Refining a minibinder against a Dysgonomonas N-acetyltransferase

The target is an N-acetyltransferase from Dysgonomonas: MNLRYKEDLNEIDWKCVPRLLERVGMSFTDEEKHRISFENSYASIFVFDDIKMIGFGRLISDGIRQSALYDIAIDSDYQGLGIGREIVERLMLKTPDCNFILYASPGKEDFYRKLNFKKMRTGMALFSNPERMVDKGFIEE

The starting minibinder is: SEPTEEEVRAMDRAELFQEALRLVRELRRGPSPELRAALDRAVDQMGVKGGYDSPENLELFREQGRRQA

Here is the predicted structure of the unmutated complex.
Amino acid sequence: MNLRYKEDLNEIDWKCVPRLLERVGMSFTDEEKHRISFENSYASIFVFDDIKMIGFGRLISDGIRQSALYDIAIDSDYQGLGIGREIVERLMLKTPDCNFILYASPGKEDFYRKLNFKKMRTGMALFSNPERMVDKGFIEE
Amino acid sequence: SEPTEEEVRAMDRAELFQEALRLVRELRRGPSPELRAALDRAVDQMGVKGGYDSPENLELFREQGRRQA
Repeated sequence: MNLRYKEDLNEIDWKCVPRLLERVGMSFTDEEKHRISFENSYASIFVFDDIKMIGFGRLISDGIRQSALYDIAIDSDYQGLGIGREIVERLMLKTPDCNFILYASPGKEDFYRKLNFKKMRTGMALFSNPERMVDKGFIEE
Repeated sequence: SEPTEEEVRAMDRAELFQEALRLVRELRRGPSPELRAALDRAVDQMGVKGGYDSPENLELFREQGRRQA
């Protein structure tokens, strides 16, 4: 298995992004909104096995103080191989002076705990669809 | 003070990543042969203890330390 890590957005097949997110049970939207999200990110990583997109991640950041991780996703067939850790580490190296925050999908907290992320006690979120996020286990009523 | 070779060998992969990131931050402030050697030791141990690192991933840490020198 020879994986390629790609940091630029050239020649990305954006249909693959919502497709992969759906496969792994993460929230997704149309490909155009995903493209815009990645284009507005401070940094991004895509991972390929030959021509197949098997993972990605993105970082929102001011470059100086605060960074946030979003859309960390690995194809189900490639999980447990250290690829997610490598994506996160490569993103964090882009802004080594920053704090890093995220909100993990329910059930994925141990992945980030193994990377020494701590549970944030004062995290507050205002989601556009709060009822759905309660149902999915992200927030309390 | 910088951790000894023995202390670095005792760290797990996540501790080594945090140490490497700290060293990259310090090297961005200016060159230091001591910090460079410490970064190289931490990254070498990441390779020993890491599961599925690509060779490129570990080199990215070394490159970050060089660019800030």

All structures and binding outcomes here are computed predictions, with no experiment behind them.

Were the binder to take on Gln64Phe, the predicted result would be a loss of binding. The swap puts an aromatic ring in place of a polar amide on the binder's fourth helix. Neither version settles into a reliable pose, so there are no contacts to explain the drop, and the starting design remains the parent sequence.

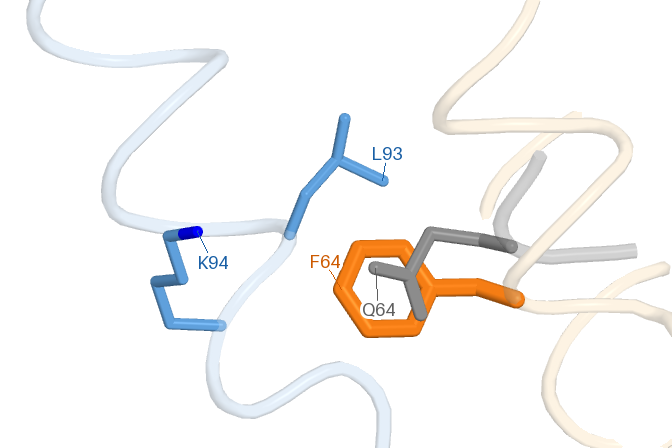
Gln64Phe beside the target's Leu93 and Lys94, with the old side chain gray, the new one orange and target residues blue. Throughout, dashed lines are the polar contacts of just the one model drawn; a bond that most other predictions lack is treated as absent in the text.

The binder bearing Tyr52Phe and Gln64Phe is predicted to stick less well than the parent sequence. Removing a hydroxyl from loop residue 52 alongside the same helix swap still leaves the docking uncertain, and both swaps are dropped.

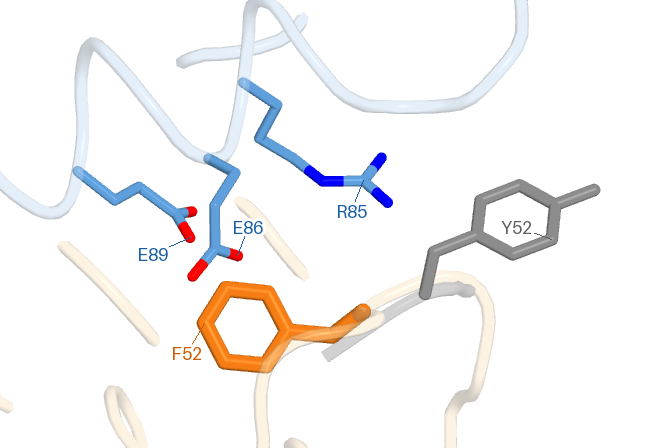
Tyr52Phe near the target's Arg85, Glu86 and Glu89, with the old binder laid onto the new pose.

My guess from the models is that Gln64Phe with Gly65Ala greatly strengthens binding. A defined pose appears, with Phe64 lying against the target's Glu7, Arg90, Leu93 and Lys94, where a ring can cover both the leucine and the aliphatic stems of the charged residues. Ala65 only grazes the target's Leu93, yet Phe64 did not help without it. Alanine favors a helix more than glycine does, so it may steady the segment that presents the ring. Both swaps enter the parent sequence.

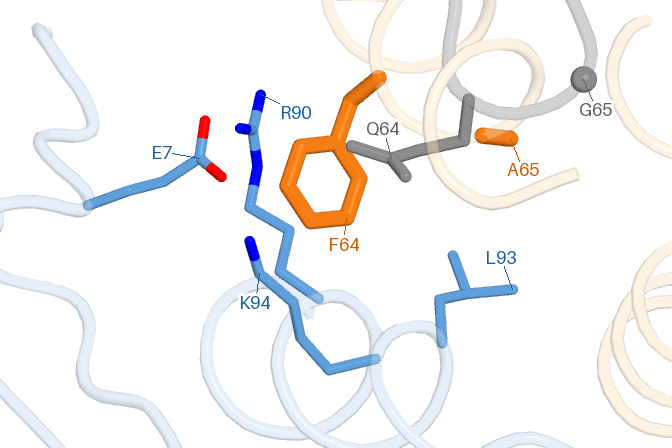
Gln64Phe and Gly65Ala with the target's Glu7, Arg90, Leu93 and Lys94, the old binder laid onto the new pose.

The Phe17Leu variant is expected to bind far less tightly than the parent sequence. Phe17, on the binder's second helix, rests on the target's Glu89, Met92 and Leu93, and with leucine the model loses its defined pose. The smaller side chain probably covers too little of this surface, so Phe17 stays.

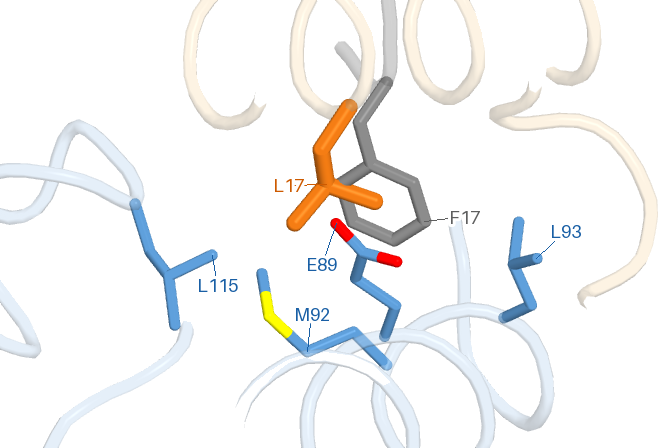
Phe17Leu with the target's Glu89, Met92, Leu93 and Leu115.

If the binder is given Asp53Ala, it is predicted to bind better. In the binder's loop, Asp53 only brushes the target's Met1, whereas Ala53 packs against the target's Leu3. The binder's Tyr52 now meets the target's Glu86, and the binder's Asn57 both packs on that Leu3 and hydrogen-bonds to its backbone. Shedding a charge likely lets the loop settle against a hydrophobic residue. The swap is carried forward.

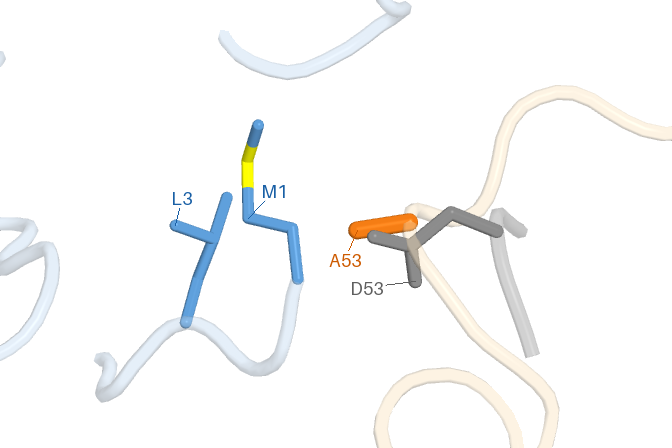
Asp53Ala with the target's Met1 and Leu3.

If Phe64Asn is applied, computed binding falls sharply. The ring that spanned the target's Glu7, Arg90, Leu93 and Lys94 gives way to a short polar amide, and no dependable pose remains. This suggests that the site needs a broad nonpolar face, and the parent sequence keeps Phe64.

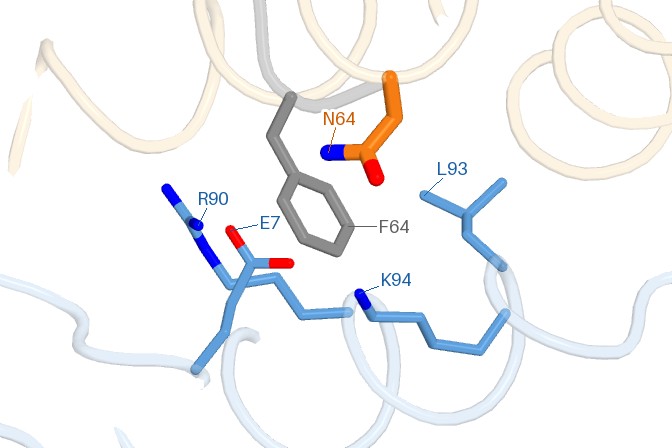
Phe64Asn with the target's Glu7, Arg90, Leu93 and Lys94, the variant laid onto the earlier pose.

Were the binder to take on Phe17Leu now that it carries Ala53, the modelled result would be a large loss of binding. The pose survives this time, and Leu17 still reaches the target's Glu89 and Met92. However, both it and the binder's Val24 lose the target's Leu93, as though the ring helps seat the whole second helix. The swap is discarded.

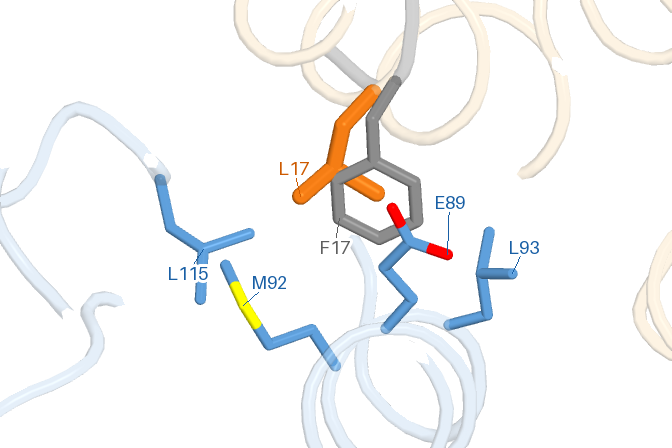
Phe17Leu with the target's Glu89, Met92, Leu93 and Leu115.

The binder bearing Tyr52Phe and Asn57Ser is predicted to stick far worse than the parent sequence. Ser57, on the fourth helix, gives up the target's Leu3 and hydrogen-bonds to its Glu86 and Arg90, while Phe52 keeps only a glancing contact with that Glu86. The pose shifts: the binder's Arg28 gains a salt bridge to the target's Asp97, and its Ala53 meets the target's Glu86. But the binder's Leu21 leaves the target's Met92 and Leu93, and its Val24 also comes off that leucine. The new contacts apparently cannot repay the lost hydrophobic packing, and neither swap is kept.

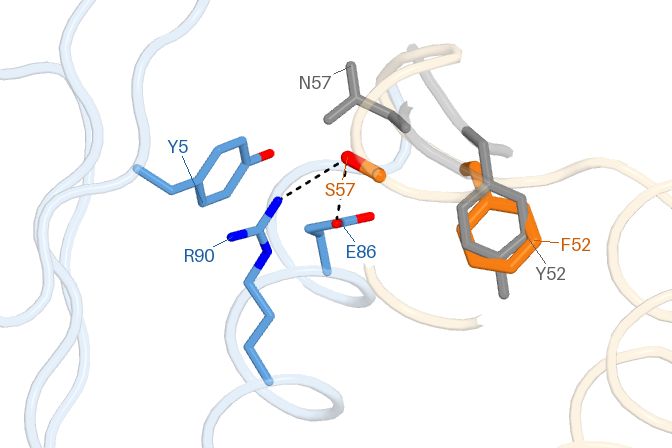
Asn57Ser and Tyr52Phe with the target's Tyr5, Glu86 and Arg90, the old binder laid onto the new pose.

My guess from the models is that Phe17Leu with Asn57Ser greatly weakens binding. The binder's Leu17 and Val24 again miss the target's Leu93. Ser57 finds no lasting partner, and the binder's Ala53 slips off the target's Leu3. Two regions of the interface loosen at once, so the parent sequence stands.

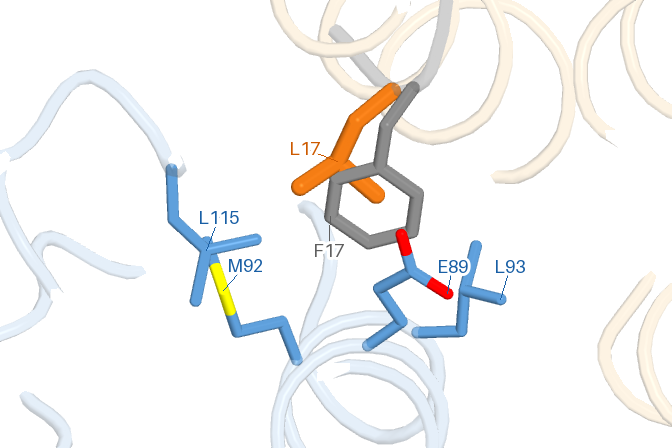
Phe17Leu with the target's Glu89, Met92, Leu93 and Leu115.

The Leu21Ile variant is expected to bind far less tightly than the parent sequence. Leu21 sits on the second helix against the target's Met92, Leu93 and Pro96, and with isoleucine the docking becomes uncertain. Isoleucine is the same size but branches nearer the backbone, which may suit this helical site less well. Leu21 stays.

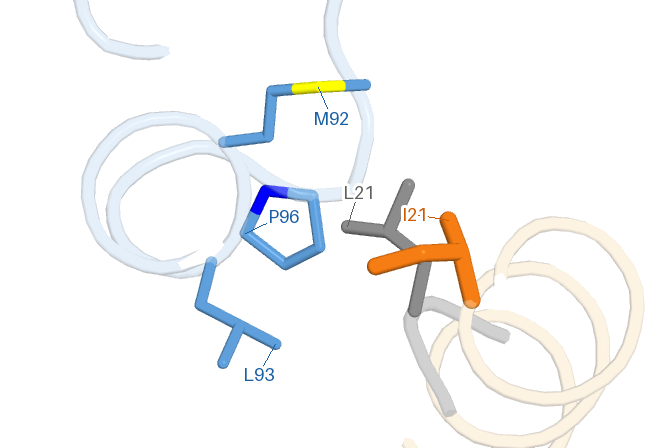
Leu21Ile with the target's Met92, Leu93 and Pro96.

If the binder is given Asn57Ser alone, it is predicted to bind far worse. The packing and backbone hydrogen bond to the target's Leu3 go, along with any well-defined pose. Serine is probably too short to make that link, which could also account for much of the loss in the two paired trials containing it. Asn57 is retained.

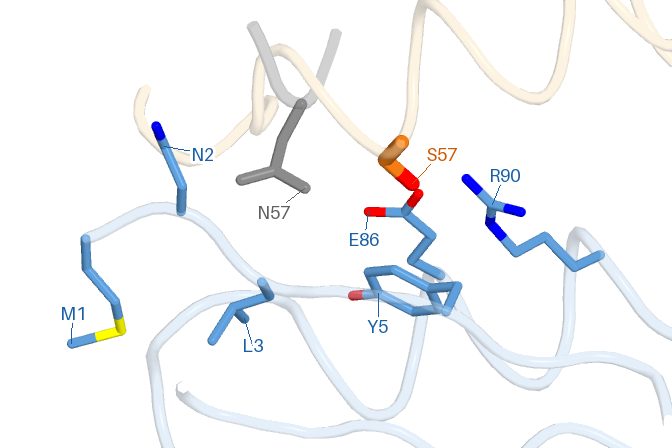
Asn57Ser with the target's Met1, Asn2, Leu3, Tyr5, Glu86 and Arg90, the variant laid onto the earlier pose.

If Tyr52Phe and Arg67Glu are applied, computed binding drops steeply. In the parent sequence, Tyr52 rests on the target's Glu86 and Arg67, on the fourth helix, forms a salt bridge with the target's Glu7. The variant has no reliable pose. Turning that bridge into a pair of negative charges is the likelier cause, though it is not tested alone. Both swaps are rejected.

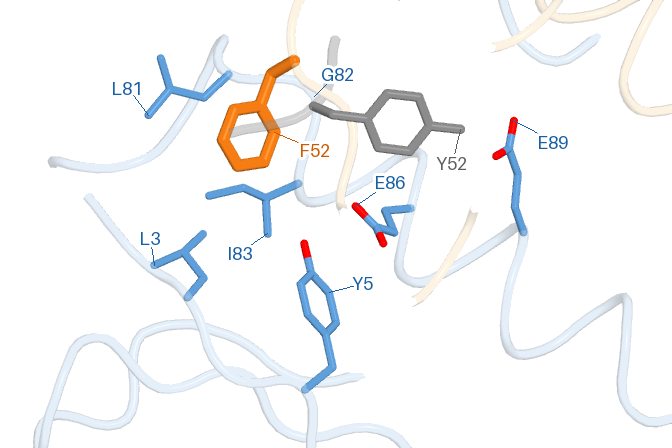
Tyr52Phe among target residues including Leu3, Tyr5, Glu86 and Glu89.

Were the binder to take on Phe17Leu and Leu21Ile together, the predicted result would be a loss of binding. Ile21 holds on to the target's Met92, Leu93 and Pro96, but the binder's Leu17 and Val24 once more lose that leucine. The drop is milder than for either swap alone, which the contacts do not explain. The parent sequence is unchanged.

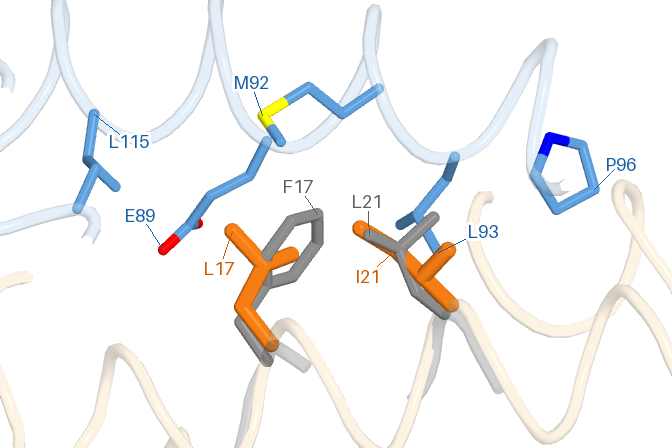
Leu21Ile and Phe17Leu with the target's Glu89, Met92, Leu93, Pro96 and Leu115.

The binder bearing Ala65Leu and Gln68Met is predicted to stick less well than the parent sequence. At the end of the fourth helix, Leu65 packs more fully on the target's Leu93, and Met68 extends from that leucine to the target's Lys94. The binder's Arg28 also gains a hydrogen bond to the backbone of the target's Leu93. However, the binder's Arg25 leaves the target's Pro96, and its Arg67 comes close to the target's like-charged Lys94. Those costs may outweigh the added packing, and the pair is set aside.

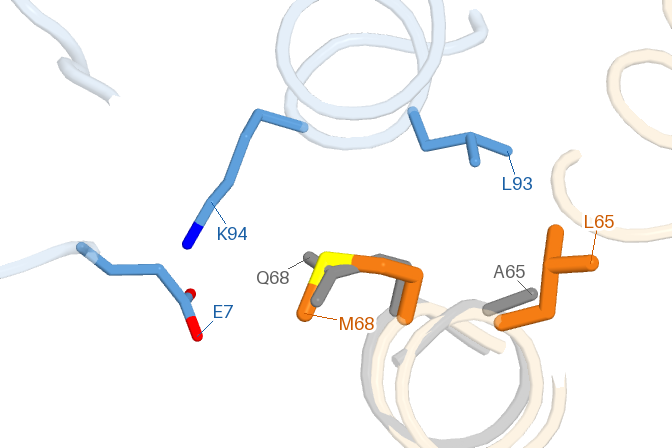
Gln68Met and Ala65Leu with the target's Glu7, Leu93 and Lys94.

My guess from the models is that Glu56Ser with Phe61Ile greatly weakens binding. Both sit on the fourth helix, where Glu56 merely skims the target's Asn2 but Phe61 spreads across its Glu86, Glu89, Arg90 and Leu93. The variant cannot be placed with confidence. Losing so central a ring is the more plausible cause, although the swaps are not separated, and neither is kept.

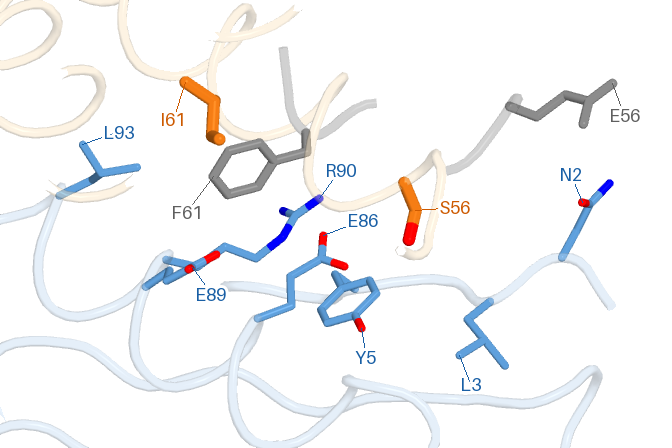
Phe61Ile and Glu56Ser with target residues including Asn2, Glu86, Glu89, Arg90 and Leu93, the variant laid onto the earlier pose.

The Tyr52Phe and Leu60Ser variant is expected to bind more tightly than the parent sequence. Phe52 packs on the target's Glu86 as tyrosine did. On the fourth helix, Leu60 made only light contact with the target's Leu3 and Arg90, whereas Ser60 hydrogen-bonds to that arginine. The binder's Ser54 gains a hydrogen bond to the backbone of the target's Met1 and its Glu56 packs on the target's Asn2, while its Gly51 loses a backbone hydrogen bond to the target's Arg85. A small polar residue may fit beside the arginine better than an underused leucine, but neither swap can take the credit alone. Both are carried forward.

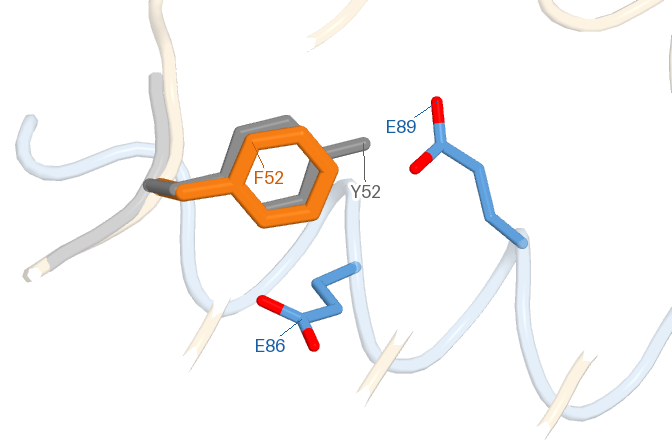
Tyr52Phe with the target's Glu86 and Glu89.

The best design carries Tyr52Phe, Asp53Ala, Leu60Ser, Gln64Phe and Gly65Ala. It has a confidently modelled interface and is predicted to bind far better than the starting design: SEPTEEEVRAMDRAELFQEALRLVRELRRGPSPELRAALDRAVDQMGVKGGFASPENLESFREFARRQA

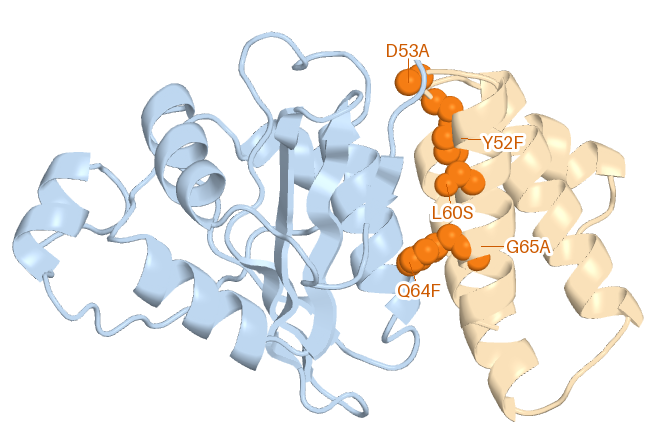
The whole final complex, with the target pale blue, the binder pale orange and side chains that differ from the start as orange spheres.

The predictions favor a binder that covers the target's helical surface from Glu86 to Lys94 and the nearby Pro96, with the target's Leu93 at the center. The binder's second helix supplies Phe17, Leu21 and Val24, and its fourth supplies Phe61 and Phe64. The models prefer rings at 17 and 64, probably also at 61, and leucine over isoleucine at 21. Alanine at 65 appears to support Phe64.

Around this core, the favored binder holds the target's N-terminal residues with a small uncharged side chain at 53 and an asparagine at 57 that reaches the backbone of the target's Leu3. The best design also pairs its Ser60 with the target's Arg90, and its Arg13, Arg29 and Arg67 with the target's Glu89, Asp97 and Glu7 respectively, though none of these pairings is tested alone. The predictions argue against shrinking the core rings or shortening Asn57 and, more tentatively, against an acid at 67 or larger hydrophobic residues at 65 and 68 together. Extra contacts at the rim do not help in the models when they cost the packing around the target's Leu93.